# Shaping a minibinder against the RusA resolvase

A tryptophan on a target helix offers its broad ring to the binder, with charged residues to one side and a stretch of aromatic and aliphatic side chains to the other. The site continues across neighbouring strands and a loop. The target is RusA, a prophage-encoded Holliday junction resolvase from Desulfurobacteriaceae, and the binder is a helical protein of 75 residues.

Target sequence: MKFKFFFVGKIPSKANYKKISHRRVNGEMKPFIVNNPAVLKAQREALWQLHIQKLFYGLEKFPIEKPVKVSLVFFLSGRVKQRDIDNAEKFVGDILEKGGVLKRDSLIYRKENVEKRIGIKGFDEVVYIEIEELKEEERIDHEKGKPNFPEEFYQFLKKMNMELPNEG

Starting binder: MDASEEDRRFRSDLQSNFGFDPDDEEFKEVLARFVRFLRAMFDDDDDDNSPEGFRREVKERYAPIIKRFERFLEE

Here is the predicted structure of the unmutated complex.
């Protein structure tokens, strides 16, 4: 089954993810590292949109606890179109986990398509997300407890006279 | 089910399933922006750059219920 989500709103950059704040502790102002309030607001707004969309699939389908593949499309306009999408990908992974779409963001085994596109008229930032469980043949050794190494790697290990991982 | 019961159930689902305060002005602002996006996706647009079938799926999914969102925002 393929799940399709989207949200409208700001996508934080990596540089804005943390900030230094100060608090009075025992009469002294001491620095603390805290989450950026703008990042927290962006997360909250995205989570509200994701929760509404989960209702259309049925809440019992979530969180997904099996390995998935994900495709992302970032519709960016104005000065945000210059932004590095690596930070935007991290934000999406965080909200998919925090929003209970995925049990853990580490379940994202494959990213099939990740692209920037020209923004949608009237909207500075829109994110489109596709999520699909990996078929059994697409899953790697994580569920079978054995590595999936290229043949060249196995030949390298034999040449070095090293113990090989568990083989089927 | 009439529209009044549908609206009450929708409001209840938001509160019960997600712990939202449906009267939160920030939430209403986010929902209003979401609805504006839905309406934009319903319109024909010659310069559509969305994924193939995305606008049709958005319309099929949300057109039957968008008025429920809009009524909620008017409260």
């Amino acid at each position: 089954m393929k799940f399709k989500f989207f949200f409208v709103g700001k996508i934080p950059s990596k540089a804005n993810y943390k900030k230094i704040s100060h608090r009075r502790v025992n009469g002294e102002m001491k620095p603390f590292i805290v989450n950026n309030p703008a990042v927290l607001k962006a997360q909250r707004e995205a989570l509200w949109q994701l929760h509404i969309q989960k209702l259309f699939y049925g809440l019992e389908k979530f969180p997904i606890e099996k390995p998935v593949k994900v495709s992302l499309v970032f519709f960016l306009s104005g000065r945000v179109k210059q932004r590095d999408i690596d930070n935007a990908e991290k934000f999406v992974g965080d909200i998919l986990e925090k929003g209970g779409v995925l049990k853990r963001d580490s379940l994202i085994y494959r990213k099939e398509n990740v692209e920037k596109r020209i923004g949608i008229k009237g909207f500075d930032e829109v994110v489109y997300i596709e999520i699909e469980e990996l078929k059994e043949e697409e899953r790697i050794d994580h569920e079978k407890g054995k590595p999936n190494f290229p043949e060249e790697f196995y030949q390298f290990l034999k040449k070095m006279n090293m113990e090989l991982p568990n083989e089927g | 089910m009439d529209a009044s019961e549908e609206d009450r159930r929708f409001r209840s689902d938001l509160q019960s399933n997600f712990g939202f305060d449906p009267d939160d002005e920030e939430f209403k602002e986010v929902l209003a922006r979401f609805v504006r996006f839905l309406r934009a996706m319903f319109d024909d647009d010659d310069d559509d750059n969305s994924p193939e079938g995305f606008r049709r799926e958005v319309k099929e999914r949300y057109a039957p219920i968008i008025k429920r969102f809009e009524r909620f925002l008017e409260e």

All structures and outcomes here come from computation, and real binding may differ. Each trial makes its changes in the best design so far, called the parent.

## 1. F18L+F54W

Binder F18, in helix 1, rests against target H51, L55 and L59, while F54, in helix 3, meets target F6 and Y128. F18L+F54W is expected to weaken the complex, and the parent stays.

L18 keeps the same partners. W54 also reaches target I120, which binder M41 no longer touches, and binder E26 loses its salt bridge to target K41. The larger ring may crowd the strand face, but either change could be responsible.

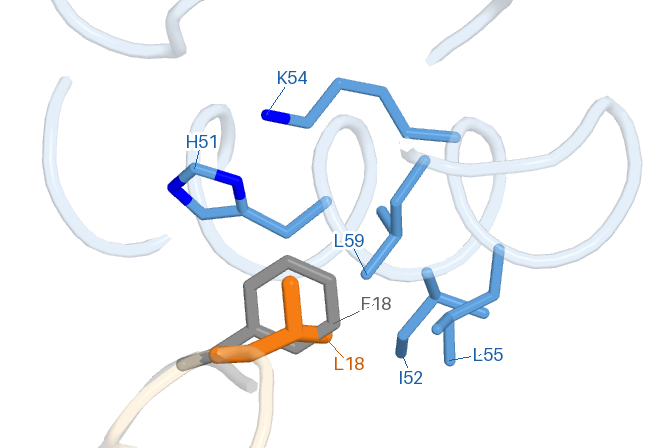
F18L beside target H51, L55 and L59, with the old side chain gray, the new one orange and target residues blue. Here and below, any dashes link polar atoms that lie close in one sampled model; only those that persist from model to model count as bonds in the text.

## 2. F27Y+L31H

In helix 2, binder F27 lies against target W48 and I52, and L31 only grazes I52. With F27Y+L31H, predicted affinity falls far below the parent's, and the pair is dropped.

The binder can no longer be placed reliably, so its new contacts are unknown. Both changes bring polar groups to a hydrophobic patch, where burying them without hydrogen-bond partners would plausibly be costly.

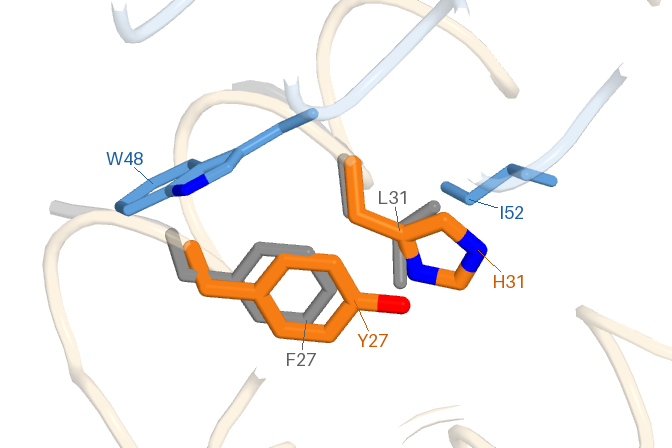
F27Y+L31H with target W48 and I52.

## 3. S50L+F54L

Binder S50, in the loop before helix 3, makes only glancing contact with target F75 and R117. F54 sits against target F6 and Y128. The binder carrying S50L+F54L outperforms the parent in predicted binding and becomes the new parent.

L50 settles against target F75 and I120, and L54 keeps both of the old ring's partners. Target F6 exchanges binder F34 and L38 for V58, and F34 also leaves target Q49. Added hydrophobic cover at 50 and an easier fit at 54 are both plausible causes, and this trial cannot separate them.

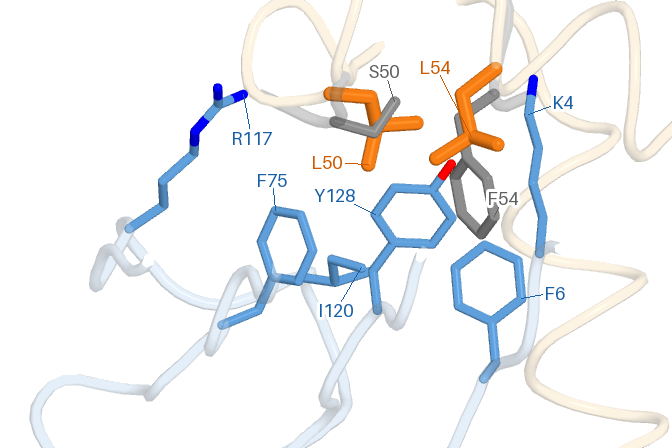
S50L+F54L among target F6, F75, R117, I120 and Y128.

## 4. F20W+F34S

Binder F20, in the loop after helix 1, touches target W48, and F34, in helix 2, touches target Q53. Edited by F20W+F34S, the binder is predicted to bind much less strongly, so neither change is kept.

No dependable binding geometry emerges. Tryptophan may be too bulky beside target W48, or serine may leave a cavity where F34 supported the fold and interface.

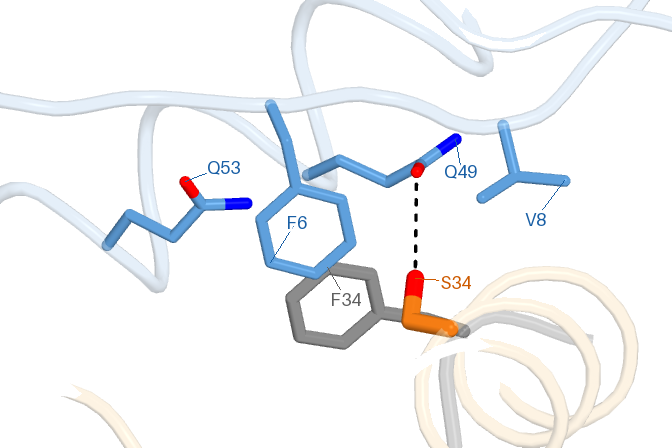
F34S with target F6, V8, Q49 and Q53.

## 5. E57K

Binder E57, in helix 3, lies alongside target K4 and forms a salt bridge with it. If E57K is made, the binder is expected to bind worse, and glutamate stays.

K57 puts a positive charge near target K4. Binder Y62 gains a hydrogen bond to target Q53, while F37 loses target I120. Exchanging attraction for repulsion is the likeliest reason for the decline.

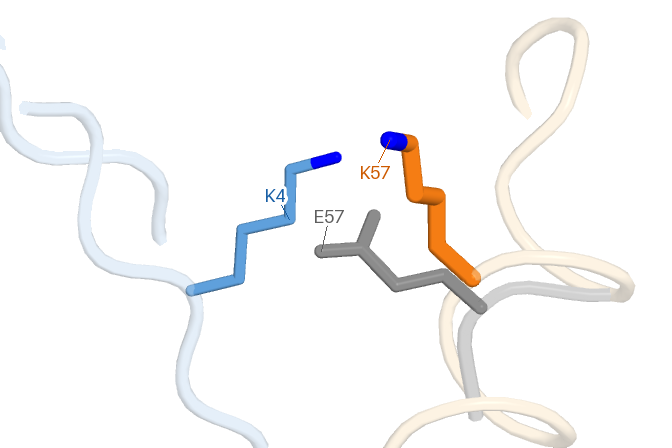
E57K next to target K4.

## 6. I65A

Binder I65, further along helix 3, leans on target F56. With I65A applied, predicted binding is enhanced, and the change joins the parent.

A65 still touches target F56, and binder Y62 gains contact with target Q53. The smaller side chain may let the helix sit more comfortably against the ring. Alanine also favors helix formation more than the beta-branched isoleucine does.

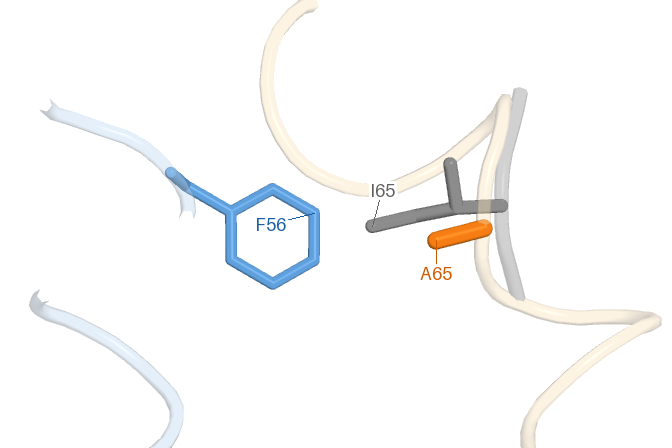
I65A against target F56.

## 7. N49Q

Binder loop residue N49 touches target F75 and R117. It hydrogen-bonds through backbone with R117 and also to the backbone of target I118. N49Q is expected to leave the complex about as stable as before, and it is not adopted.

Q49 retains F75 and the bond to I118 but lets go of R117. Binder L50 also loses target I120, and P51 loses target Y128. The loop seems to tolerate a longer amide, though the contacts do not explain why these losses cost so little.

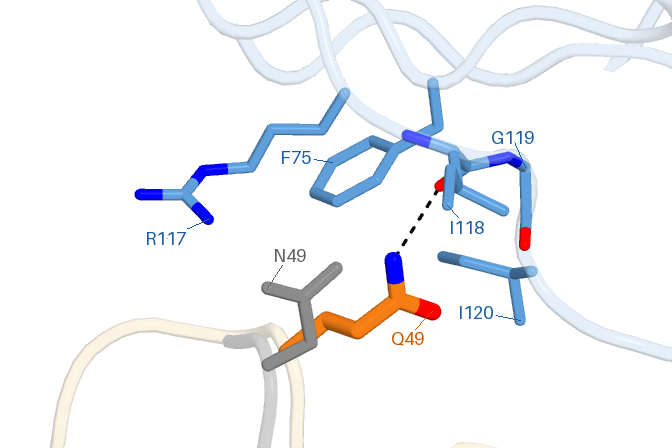
N49Q near target F75, R117, I118 and I120.

## 8. E26M+R33Y

In helix 2, binder E26 forms a salt bridge with target R44, touches W48 and sits near the like-charged E45. Binder R33 pairs with target E45, touches V8 and hydrogen-bonds to its backbone. E26M+R33Y lowers the computed affinity, and the parent stands.

M26 lies against target R44 and W48, and Y33 against V8 and F123. These contacts and the relief of repulsion near E45 apparently do not repay the lost salt bridges and hydrogen bond. Neither change is tested alone.

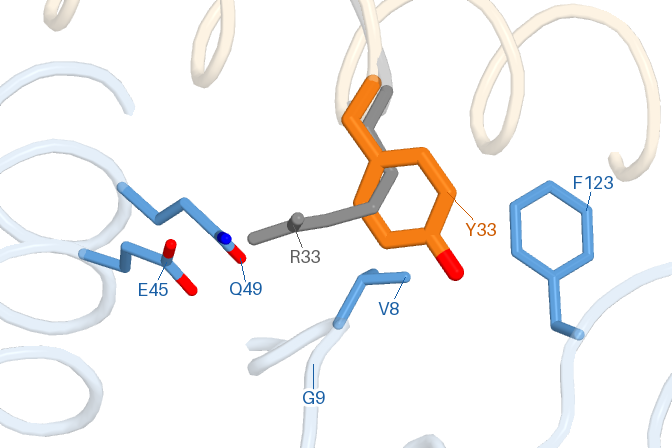
R33Y with target V8, E45 and F123.

## 9. R36Q

Binder R36, in helix 2, touches target F123 and hydrogen-bonds to the backbone of G122. The binder carrying R36Q roughly matches the parent in modelled binding, and arginine is retained.

Q36 keeps the F123 contact without the hydrogen bond. Binder R33 also loses its bond to target V8 and its salt bridge to E45. These polar links therefore look dispensable here, perhaps because water competes for them.

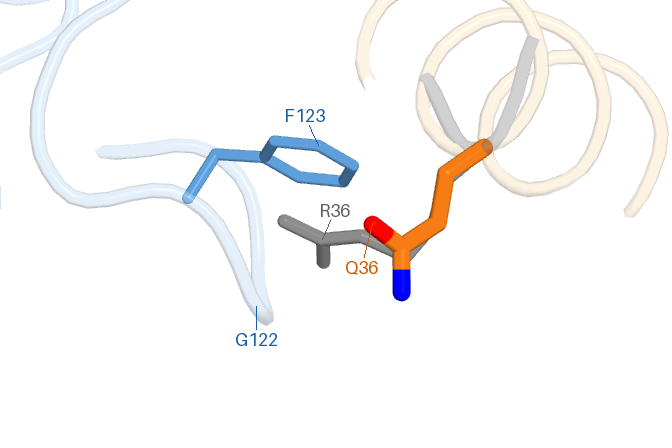
R36Q beside target G122 and F123.

## 10. L31M

Binder L31 sits just within reach of target I52. Edited by L31M, the binder is predicted to bind about as strongly, so the parent is unchanged.

M31 makes fuller contact with I52, but binder F27 loses its own, while F20 picks up target H51. One hydrophobic group seems simply to replace another over I52.

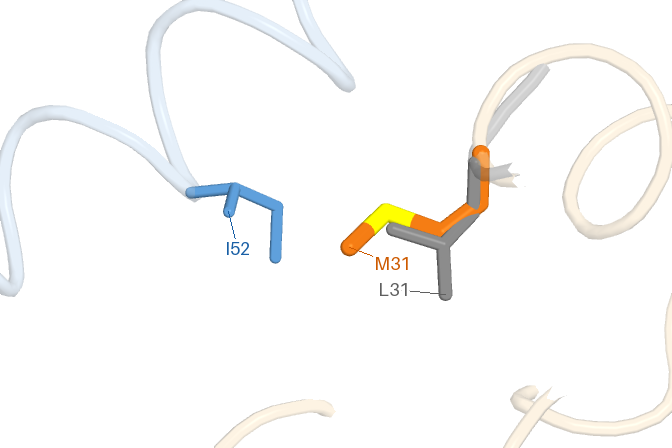
L31M with target I52.

## 11. F20I

Binder F20 meets target W48 from the loop between the first two helices. If F20I is made, the binder is expected to bind better, and this design becomes the parent.

I20 keeps the W48 contact, and binder F10 takes over from F27 against target I52. A compact hydrophobic side chain may let the helices settle more favorably. That would also fit the result with tryptophan in trial 4, although F34S confounds the comparison.

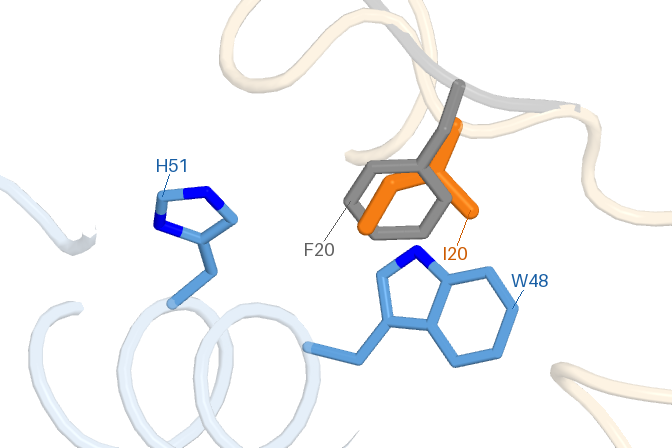
F20I near target W48 and H51.

## 12. V30R

Binder V30, in helix 2, nestles among target E45, W48 and Q49. With V30R applied, predicted binding is sharply reduced, and valine stays.

R30 forms a salt bridge with target E45 and still touches W48, but loses Q49. Binder E26 parts from target R44, and F10 shifts from target I52 to L55. A long, charged side chain probably disrupts this snug spot at a cost the new ion pair cannot cover.

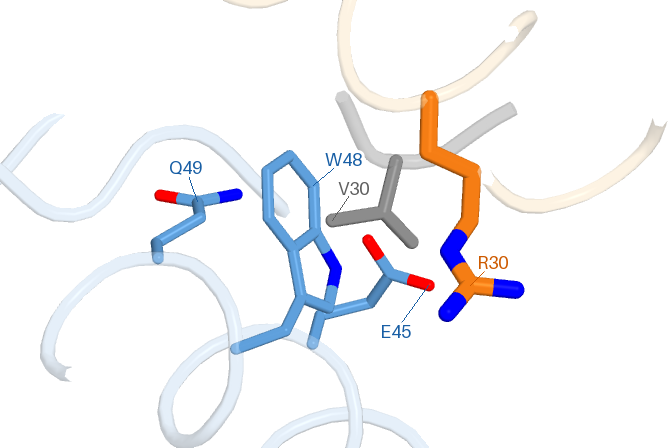
V30R among target E45, W48 and Q49.

## 13. F27A

In the current parent, binder F27 contacts target W48. F27A is expected to weaken the complex and is not carried forward.

A27 still reaches W48, and binder I20 gains target H51, but F10 loses target I52. A methyl group likely fills too little of the space the ring occupied. Together with trial 2, this suggests a need for nonpolar bulk at 27.

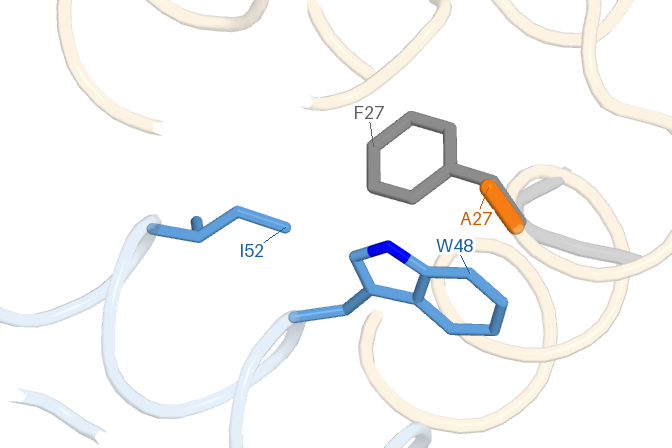
F27A with target W48 and I52.

## 14. R36L+F37N

Binder R36 engages target G122 and F123, while its neighbour F37 is surrounded by target F6, V8, I120, F123 and V126. R36L+F37N lowers predicted affinity, so the parent is kept.

L36 hardly reaches F123. N37 touches target V8 and D124 and hydrogen-bonds to both the side chain and backbone of D124, while binder R33 leaves V8. Emptying the hydrophobic pocket is the likelier cause, since R36 tolerates glutamine, but leucine at 36 is not tested alone.

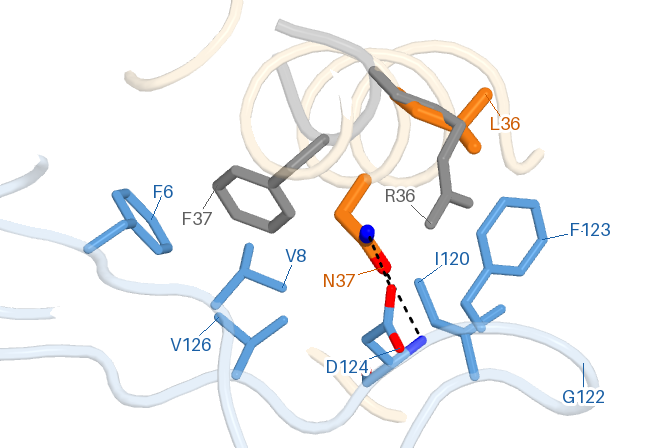
R36L+F37N with target F6, V8, I120, F123, D124 and V126.

## 15. L54V+E57F

Binder L54 touches target F6 and Y128, and binder E57 pairs with target K4. The binder carrying L54V+E57F is about level with the parent in computed binding, and the pair is not adopted.

V54 keeps both partners, and F57 lies against target K4 without a salt bridge. Binder M41 replaces F37 at target I120, and binder R61 loses its hydrogen bond to target Y57. Contact with the lysine's aliphatic stem may substitute for the ion pair, though the two changes could also offset each other.

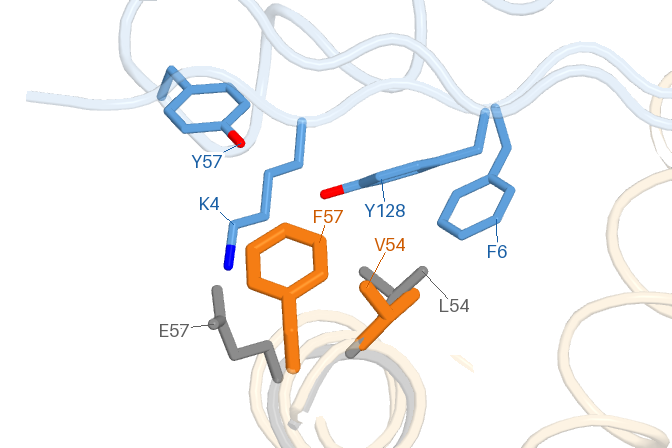
L54V+E57F near target K4, F6 and Y128.

## The resulting design

The best design carries F20I+S50L+F54L+I65A. It is predicted to bind far better than the starting binder, with a confidently modelled interface.

Final binder: MDASEEDRRFRSDLQSNFGIDPDDEEFKEVLARFVRFLRAMFDDDDDDNLPEGLRREVKERYAPAIKRFERFLEE

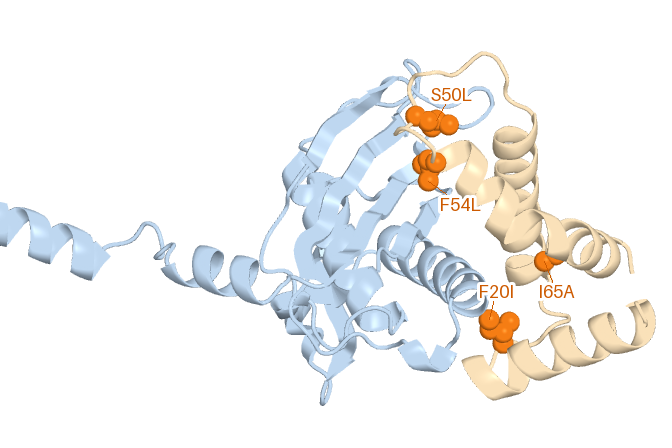
The final complex, with the target pale blue, the binder pale orange and side chains that differ from the start shown as orange spheres.

## What this target wants

The predictions favor hydrophobic side chains sized to their surroundings. Around target W48, that means binder I20, a full nonpolar ring at 27 and a compact valine at 30. On the strands and loop, they favor F37 in the pocket lined by target F6, V8, I120, F123 and V126, and L50 with L54 over target F75, F6 and Y128. Alanine at binder 65 suits target F56 better than isoleucine does.

Among the charges, the predictions support keeping binder E26 and R33, judged as a pair, and avoiding a positive residue opposite target K4. Binder positions 31, 36 and 49 accept the conservative changes tried, without benefit. Polar groups in the hydrophobic patches and long side chains in tight spots are best avoided: even a new salt bridge or hydrogen bond is not predicted to make up for disturbed packing.